Nanobody edits against a DUF1828 domain, followed residue by residue

The target is a DUF1828 domain-containing protein from Companilactobacillus sp., and the binder is a nanobody of 113 residues. The chemical problem is a mixed surface. Target helices present greasy Leu89 and Ile90 beside charged Lys78 and Asp82 and polar Gln86, while a neighboring strand and loop add Phe9, Phe11, Glu12 and Val13. A binder has to bury the greasy part without leaving the charges unanswered. The structures here are modelled, and every verdict on binding is likewise a computed one, drawn from how a structure prediction model scored the interface; nothing is measured.

Target sequence: MDNKEYFTFPFEVGPLNGVKLRSISDSGMTYISDEGKVVSKLVVSGISPTKIEECAAKFGVTFADQILSIKVNNSELKMGKDKILQTILILATSR

Starting binder sequence: DVQLVESGGGLVQPGGSLRLSCAASESFFRGNNMAWYRQGPGEQRELVAVIFDSLIDVYADSVKGRFTISRDNAKNMVYLLMSNLRPEDTAVYYCNRLGGEPWGQGTQVTVSS

This is the structural model for those sequences.
Amino acid sequence: MDNKEYFTFPFEVGPLNGVKLRSISDSGMTYISDEGKVVSKLVVSGISPTKIEECAAKFGVTFADQILSIKVNNSELKMGKDKILQTILILATSR
Amino acid sequence: DVQLVESGGGLVQPGGSLRLSCAASESFFRGNNMAWYRQGPGEQRELVAVIFDSLIDVYADSVKGRFTISRDNAKNMVYLLMSNLRPEDTAVYYCNRLGGEPWGQGTQVTVSS
Repeated sequence: MDNKEYFTFPFEVGPLNGVKLRSISDSGMTYISDEGKVVSKLVVSGISPTKIEECAAKFGVTFADQILSIKVNNSELKMGKDKILQTILILATSR
Repeated sequence: DVQLVESGGGLVQPGGSLRLSCAASESFFRGNNMAWYRQGPGEQRELVAVIFDSLIDVYADSVKGRFTISRDNAKNMVYLLMSNLRPEDTAVYYCNRLGGEPWGQGTQVTVSS
């Protein structure tokens, strides 16, 4: 079953004016992604892809193909959202 | 209906300290990530610090090492301990859920010699 949702966080932080995350649920798992949109803004603002990768790894978030994502069991949806938000917020507030 | 109230602001000299408090209703607070924001004169409201319900904390670079966010889940309270205050920290400080609405009236912090 393909269940698509968006989580929107309308706050300003660093180079970001709001954060929008896509989630897709399938077979008891949920995939949460910035769809590369947050990564793009971070890179344009001067944050290196190496720093993004290192920060993502600390929180168990995948950084691949210029996209931040995490895959979690449906019972861990809040944890997954929090980990990707923690990564984004740390990166957005570093300068 | 009042869902949160900020307090503890005031006038302080540079290098001074203040402790801000946020009292929230249980329904507003329970299970939510909480944050402090601030808005200086003529500026947009910016994120200052976040405390996740897991107790992981995150800080804006401008306040790292000087500010500490904490929460008391039993009392539905969020705190911001501000140390080594600078004139640039002058702002109205707001408590809220991370990315949330509605906003309270805030509490004014003024750092001036």

Numbering runs sequentially along each chain, so the binder's numbers are not a standard antibody scheme. In the starting design, binder Asn33 (CDR1) hydrogen-bonds to target Asp82. From CDR2, Phe52 lies against target Asp82 and Gln86, Val58 against Leu89, and Asp53 forms a salt bridge with Lys78 while sitting close to the like-charged Asp82. Leu98 (CDR3) covers target Phe11 and Leu89. Framework residues Gln44 and Leu47 rest on Glu12 and on Val13 and Leu89. This design is the first parent.

The opening round combines Gly31→Tyr, Asp53→Gln and Leu98→Phe. In the parent, Gly31 only grazes target Lys78, Asp53 holds the salt bridge to that same lysine, and Leu98 covers Phe11 and Leu89. Judged against the parent, the triple edit confers diminished binding in the prediction, so the parent stays. The model no longer settles on a placement for the binder. Gln53 carries no charge to pair with Lys78, which may contribute, but three edits moved together and none can be singled out.

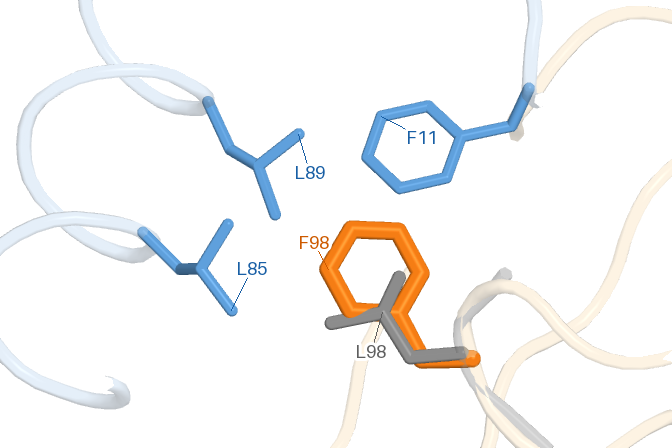
Leu98→Phe laid onto the earlier design's pose near target Phe11, Leu85 and Leu89, with the old side chain gray, the new one orange and the target's residues blue. Dashes in these pictures mark polar contacts in a single prediction; the description keeps to bonds found in a majority of the models.

The next round is a single edit, Phe52→Lys, in CDR2. Phe52 lies against target Asp82 and Gln86. Introduce Lys52 and what you get is a predicted decline in binding; the parent is kept. The predicted complex loses its definite arrangement, so no new contacts can be read. A lysine could in principle attract Asp82, but it gives up the broad nonpolar face of phenylalanine, and that is the probable cost.

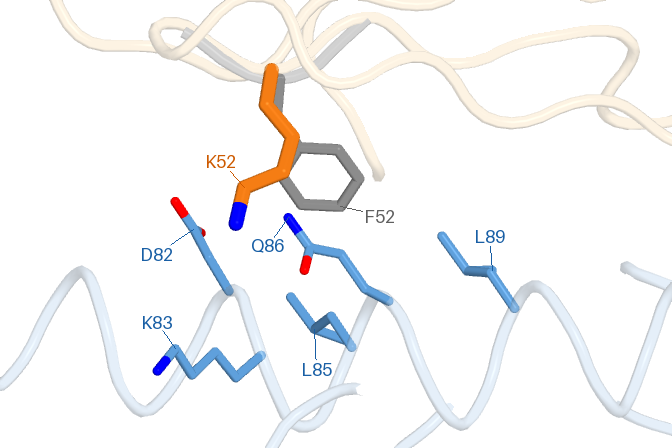
Phe52→Lys laid onto the earlier design's pose, with target Asp82, Lys83, Leu85, Gln86 and Leu89.

Position 52 comes up again with Phe52→His, this time alongside Ile56→Ser. Phe52 has the contacts just described, and Ile56, also in CDR2, makes only slight contact with target Gln86. The likely effect of the pair is that binding gets weaker, by the model's estimate, and neither edit is carried forward. Again no reliable docking emerges. Both replacements are more polar than the residues they displace, which may suit this partly greasy surface poorly, though the pair cannot be split.

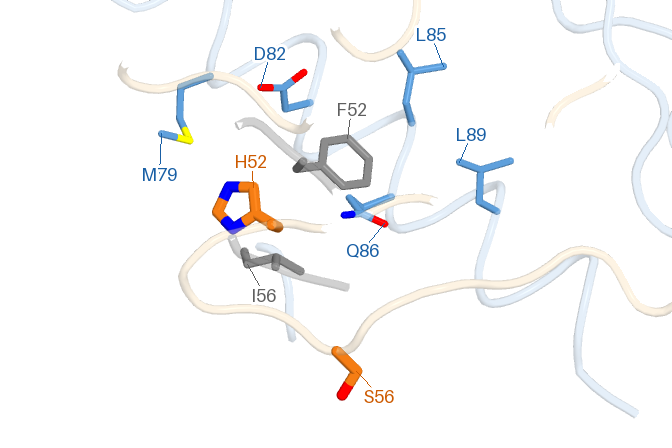
Phe52→His and Ile56→Ser, with target Met79, Asp82, Leu85, Gln86 and Leu89.

Now Phe52→Gln is paired with Val58→Tyr. Phe52 covers target Asp82 and Gln86; Val58, at the far end of CDR2, covers Leu89. Were the binder to take on both, the predicted result would be a loss of binding, and the parent remains. The model cannot place the edited binder with any certainty. Glutamine lacks the aromatic surface of Phe52, and tyrosine is much bulkier than valine; either change could be responsible, or both.

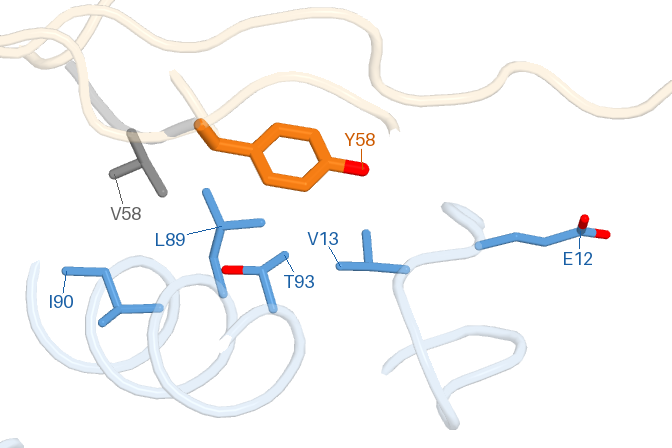
Val58→Tyr, with target Glu12, Val13, Leu89, Ile90 and Thr93.

Leu98→Val is tried alone in CDR3, where Leu98 packs against target Phe11 and Leu89. What it does to binding, in the prediction, is weaken it, so Leu98 stays. The interface is no longer predicted with confidence. Valine is just as greasy but smaller, so the likeliest reading is that it fills less of the space beside Phe11 and Leu89. Here the edit stands by itself, and the loss belongs to it.

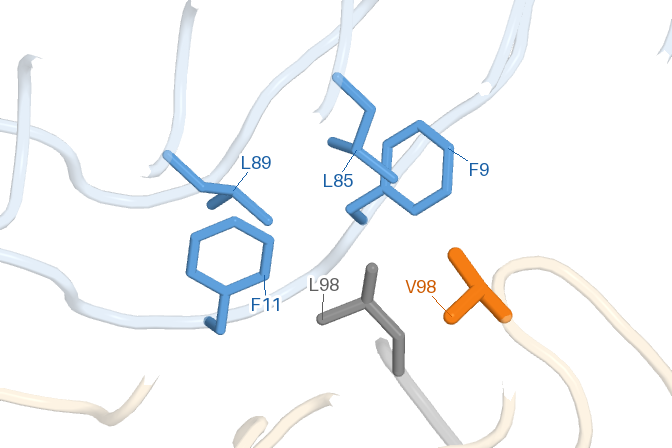
Leu98→Val, with target Phe9, Phe11, Leu85 and Leu89.

The following round joins Ile56→Thr to Val58→Tyr. Ile56 skims target Gln86, and Val58 sits on Leu89. Judged against the parent, the pair confers diminished binding, again as a prediction, and the parent is unchanged. No dependable binding mode is found. Tyr58 now appears in two losing combinations with different partners, which raises suspicion that its bulk or its polar hydroxyl is unwelcome near Leu89, without proving it.

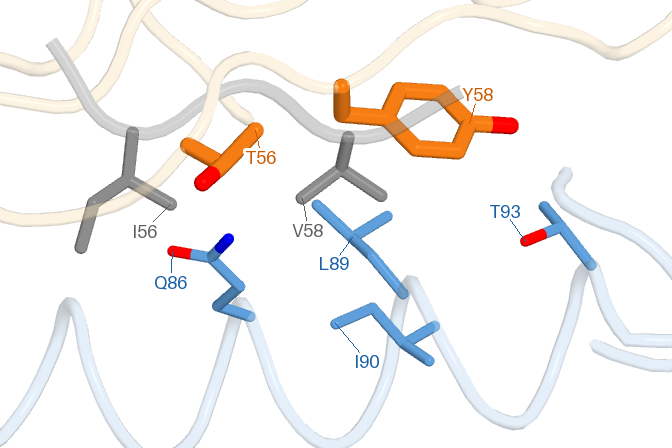
Val58→Tyr and Ile56→Thr, with target Gln86, Leu89, Ile90 and Thr93.

A wider change takes in Gly31→Tyr, Asn33→Met and Gly99→Tyr. Gly31 brushes target Lys78, Asn33 hydrogen-bonds to Asp82, and Gly99 in CDR3 lightly meets Pro10 and Phe11. Introduce all three and what you get is a decline in binding, as modelled; none is kept. The binder's position becomes uncertain. Methionine's side chain cannot replace the hydrogen bonding of asparagine's amide, a plausible loss beside Asp82, but the two added tyrosines may matter as much.

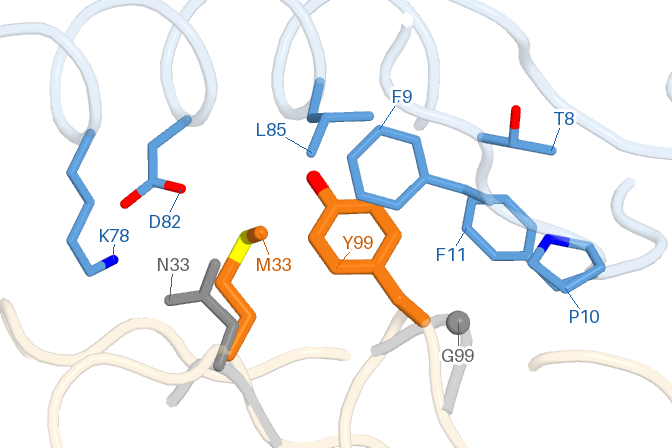
Gly99→Tyr and Asn33→Met laid onto the earlier design's pose, with target Thr8, Phe9, Pro10, Phe11, Lys78, Asp82 and Leu85.

Val50→Arg, Phe52→Leu and Leu98→Met go in together. Val50 (CDR2) has slight contact with target Leu89, Phe52 covers Asp82 and Gln86, and Leu98 covers Phe11 and Leu89. The likely effect of the trio is that binding gets weaker, on the computed ranking, and the parent holds its place. No trustworthy pose survives. Arg50 would bring a positive charge toward greasy Leu89, a reasonable suspect, yet the other two edits also alter packing residues.

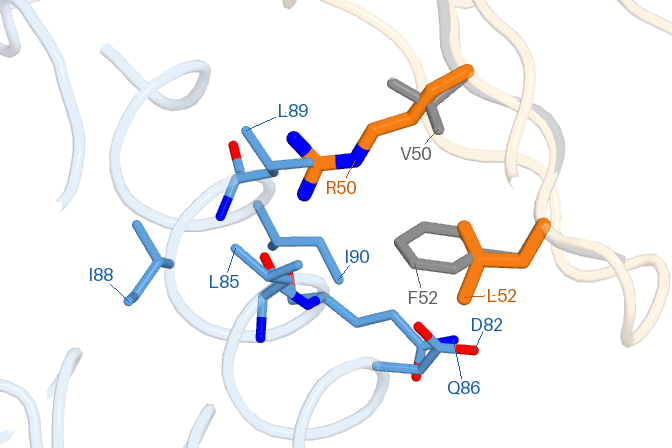
Phe52→Leu and Val50→Arg laid onto the earlier design's pose, with target Asp82, Leu85, Gln86, Ile88, Leu89 and Ile90.

Leu98→Phe returns with new partners, Gly31→Thr and Ser54→Gly. Leu98 still packs on target Phe11 and Leu89, Gly31 grazes Lys78, and Ser54 in CDR2 grazes Gln86. Were the binder to take on these edits, the expected result would be a loss of binding, and the parent stands. The model offers no firm arrangement. Phenylalanine is larger than leucine and may not fit the same space, although its partners leave that open.

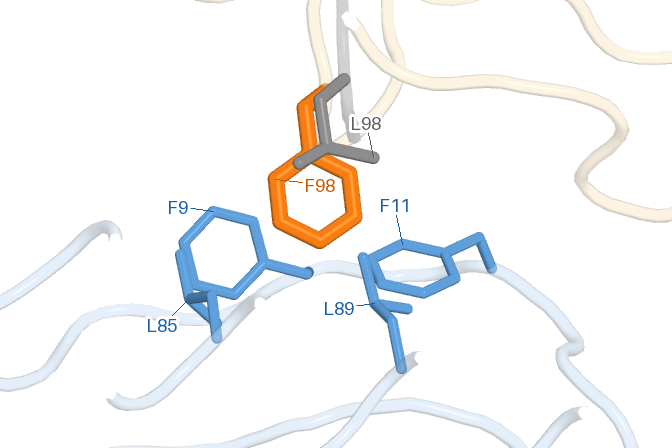
Leu98→Phe, with target Phe9, Phe11, Leu85 and Leu89.

Val58→Ile is a small edit, made alone. Val58 packs on target Leu89. What it does to binding is strengthen it, and by a large predicted margin, so Ile58 is carried forward into a new parent. The interface is confidently placed, and Ile58 now covers target Ile90 as well as Leu89. Isoleucine has one more carbon than valine and stays wholly nonpolar, so the gain probably comes from greater greasy contact on this part of the helix.

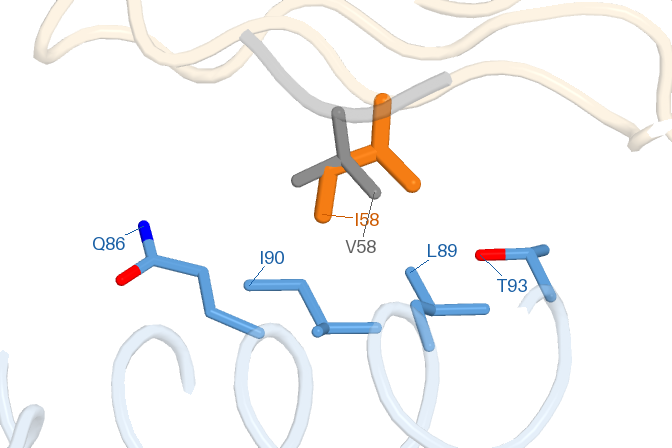
Val58→Ile, with target Gln86, Leu89, Ile90 and Thr93.

On this parent come Ser54→Asn and Ile56→Leu. Both old residues make only light contact: Ser54 with target Gln86, Ile56 with Phe59 and Gln86. Judged against the parent, the pair confers much improved binding in the prediction, and both edits are carried forward. Leu56 now packs firmly on Phe59 and Gln86, while Asn54 still only skims Gln86. Framework Gln44 packs on Glu12, the backbone of Arg45 hydrogen-bonds with the backbone of Glu12, and an Asn33 hydrogen bond to Lys78 disappears. The fuller Leu56 packing is the likelier source of the gain, but the edits were not separated.

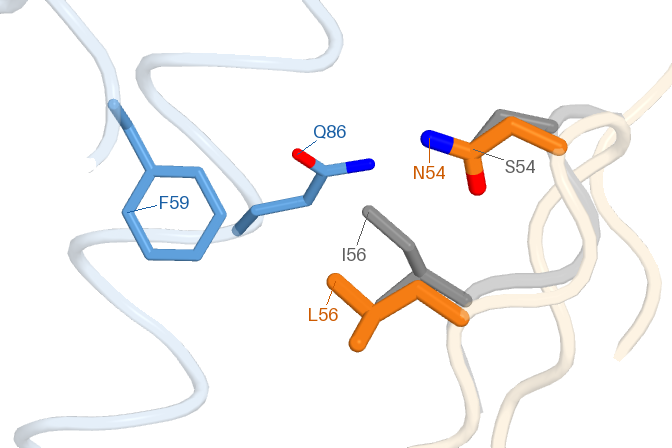
Ile56→Leu and Ser54→Asn, with target Phe59 and Gln86.

The new parent next receives Phe28→Ile, Arg30→Ser and Asp53→Ser. Phe28 and Arg30, in CDR1, have no steady contact with the target; Asp53 holds its salt bridge to Lys78, close to Asp82. Introduce the three and what you get is a large decline in predicted binding, so none is kept. Ser53 still hydrogen-bonds to Lys78, but the charge pairing is gone, a likely part of the cost. Gln44 also loses its packing on Glu12.

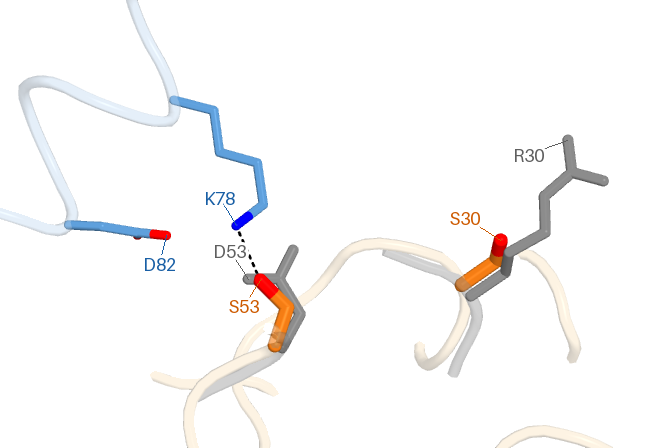
Asp53→Ser and Arg30→Ser, with target Lys78 and Asp82.

Arg30→Ser is then examined by itself. Arg30 has no steady target contact. The likely effect of the edit is that binding gets neither stronger nor weaker, to the resolution of the prediction, and the parent keeps its arginine. Ser30 has no steady contact either, which fits the flat result. It also suggests that this edit was not, on its own, what hurt the preceding combination.

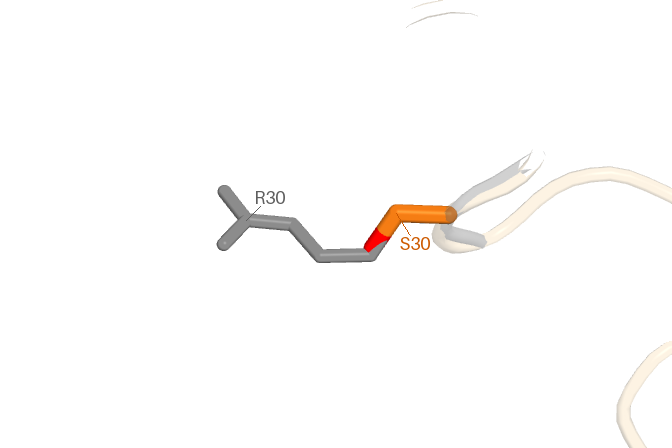
Arg30→Ser, with no target residue close enough to be drawn.

Asp53→Ser reappears, now with Leu55→Gly. Asp53 makes the salt bridge to target Lys78, and Leu55, its CDR2 neighbor, touches nothing steadily. Were the binder to take on both, the result would be a predicted loss of binding, and the parent is retained. As before, Ser53 keeps a hydrogen bond to Lys78 and Gln44 lets go of Glu12. An uncharged serine is probably a weaker partner for lysine, though Gly55 could contribute through the loop's flexibility.

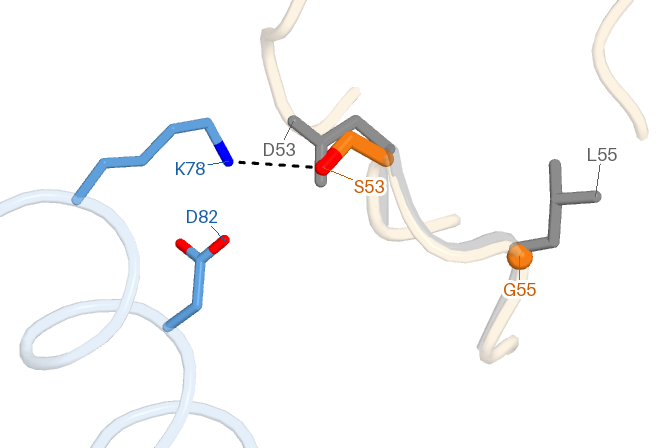
Asp53→Ser and Leu55→Gly, with target Lys78 and Asp82.

Three residues without steady target contact change next: Phe28→Ile in CDR1, Asp57→Ile in CDR2 and Glu101→Ser in CDR3. What the set does to binding is strengthen it, plainly though not hugely, according to the prediction, and all three are carried forward. The contacts do not explain this. None of the new residues gains a steady one, while Gln44 loses a hydrogen bond to target Asn17 and Phe52 loses packing on Leu85 and Leu89. The credit stays with the set.

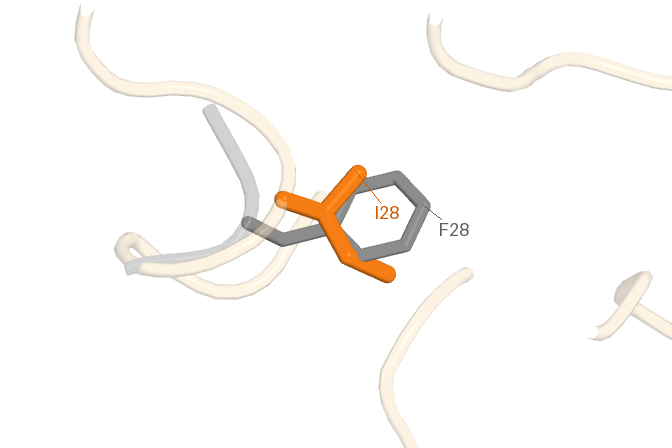
Phe28→Ile, with no target residue close enough to be drawn.

Asp53→Ile is a lone edit at the charged CDR2 position, where Asp53 pairs with target Lys78 and sits near Asp82. Judged against the parent, it confers diminished binding in the model, and Asp53 stays. Ile53 merely skims Asp82, and the contact with Lys78 is gone. A greasy side chain cannot answer the lysine's charge, which likely outweighs any relief from having two acids close together.

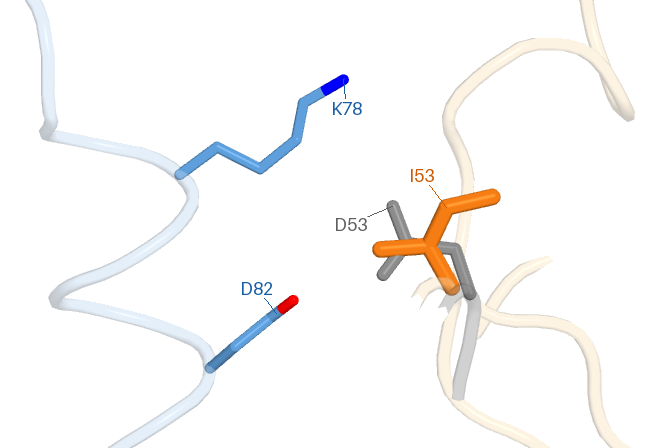
Asp53→Ile, with target Lys78 and Asp82.

Asn33→Ile, Ile58→Met and Gly99→Arg arrive as a set. Asn33 hydrogen-bonds to target Asp82, Ile58 covers Leu89, Ile90 and Thr93, and Gly99 lightly touches Thr8, Phe9 and Phe11. Introduce them and what you get is a steep predicted decline in binding; the parent is untouched. The confident pose dissolves. Ile33 cannot form the side-chain hydrogen bonds open to asparagine, one likely cost among three changes that cannot be disentangled.

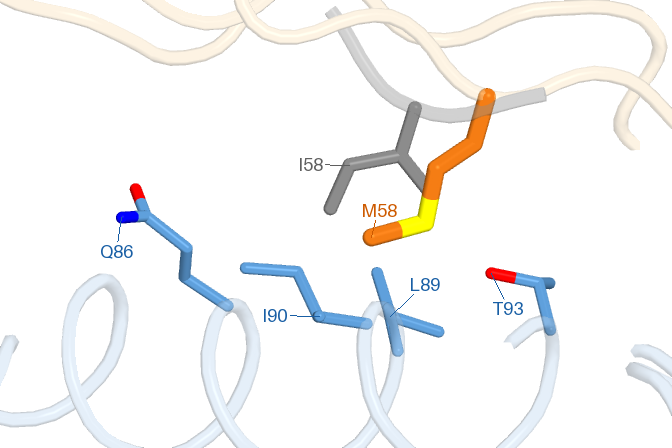
Ile58→Met, with target Gln86, Leu89, Ile90 and Thr93.

Another set brings Phe52→Tyr, Leu56→Ile and Leu98→Lys. Phe52 lies on target Asp82 and Gln86, Leu56 on Phe59 and Gln86, and Leu98 on Phe9 and Phe11. The likely effect is that binding gets much weaker, by computation, and no edit is adopted. The model cannot settle the complex. Lys98 would set a charge against two phenylalanines, the most obvious mismatch, but the other changes may add to it.

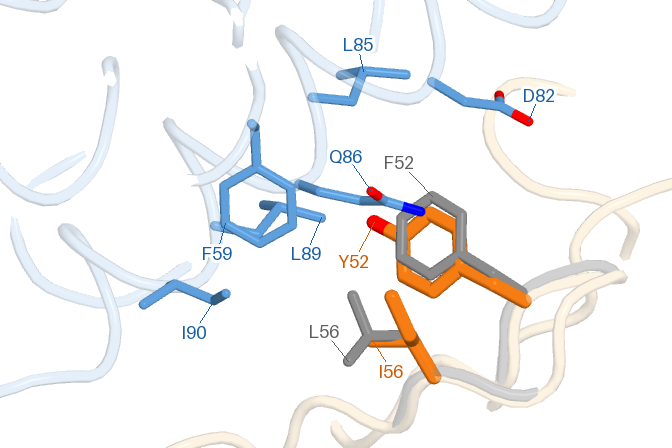
Leu56→Ile and Phe52→Tyr laid onto the earlier design's pose, with target Phe59, Asp82, Leu85, Gln86, Leu89 and Ile90.

Gly31→Leu and Phe52→Arg form a further pair. Gly31 grazes target Lys78, and Phe52 packs on Asp82 and Gln86. Were the binder to take on both, the result would be a large predicted loss of binding, so the parent stands. No stable placement is returned. Arginine, like lysine earlier, offers Asp82 an opposite charge but not phenylalanine's nonpolar ring, and that exchange appears unfavorable, with Leu31's share unknown.

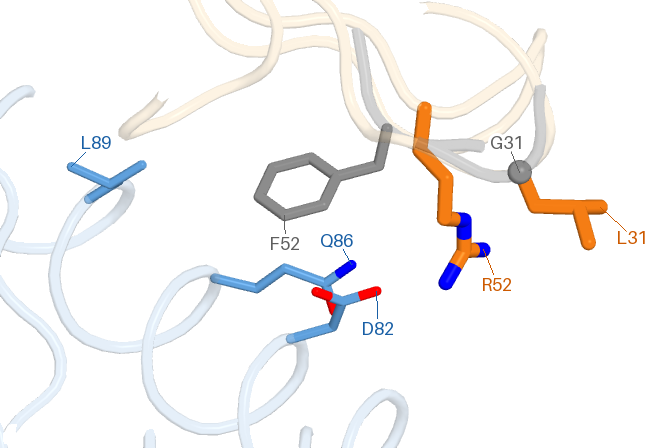
Phe52→Arg and Gly31→Leu laid onto the earlier design's pose, with target Asp82, Gln86 and Leu89.

The overall best is therefore the parent that carries Phe28→Ile, Ser54→Asn, Ile56→Leu, Asp57→Ile, Val58→Ile and Glu101→Ser. It is predicted to bind far better than the starting design, with a confidently modelled interface.

Final binder sequence: DVQLVESGGGLVQPGGSLRLSCAASESIFRGNNMAWYRQGPGEQRELVAVIFDNLLIIYADSVKGRFTISRDNAKNMVYLLMSNLRPEDTAVYYCNRLGGSPWGQGTQVTVSS

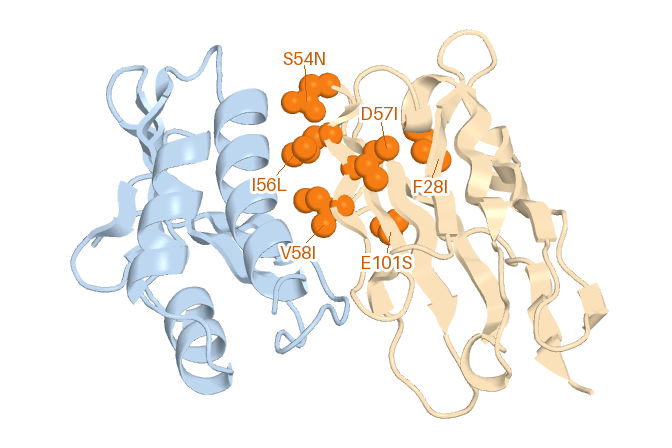
The whole final complex, target pale blue and binder pale orange, with the side chains that differ from the start as orange spheres.

What the predictions favor is a greasy core with a few well-placed polar contacts. Position 58 wants a compact, branched, nonpolar side chain: isoleucine clearly beats valine over target Leu89 and Ile90, while tyrosine and methionine appear only in losing combinations. Position 56 seems to favor leucine against Phe59 and Gln86, although its gain came with Asn54. Position 98 favors leucine beside Phe9 and Phe11; valine alone weakens predicted binding, and phenylalanine, methionine and lysine all fall in losing sets. Position 52 favors phenylalanine on Asp82 and Gln86. Lysine fails there alone, and no other replacement tried, even tyrosine or leucine, appears in a winning set.

Among the polar positions, 53 favors an acid to pair with target Lys78. Isoleucine fails there alone, and serine's hydrogen bond does not rescue the combinations that contain it. Asn33 is best left to its hydrogen bond with Asp82, though its replacements were never tested alone. The framework helps too: Tyr37 and Leu47 cover Phe11, Gln44 and Glu46 lie against Glu12, and the Lys64 side chain hydrogen-bonds to the backbone of Thr93. Position 30 looks indifferent to serine, and the benefit of Ile28, Ile57 and Ser101 is known only for the three together. The things to avoid are trading the greasy contacts for charge or polarity, and stripping the charge that answers Lys78.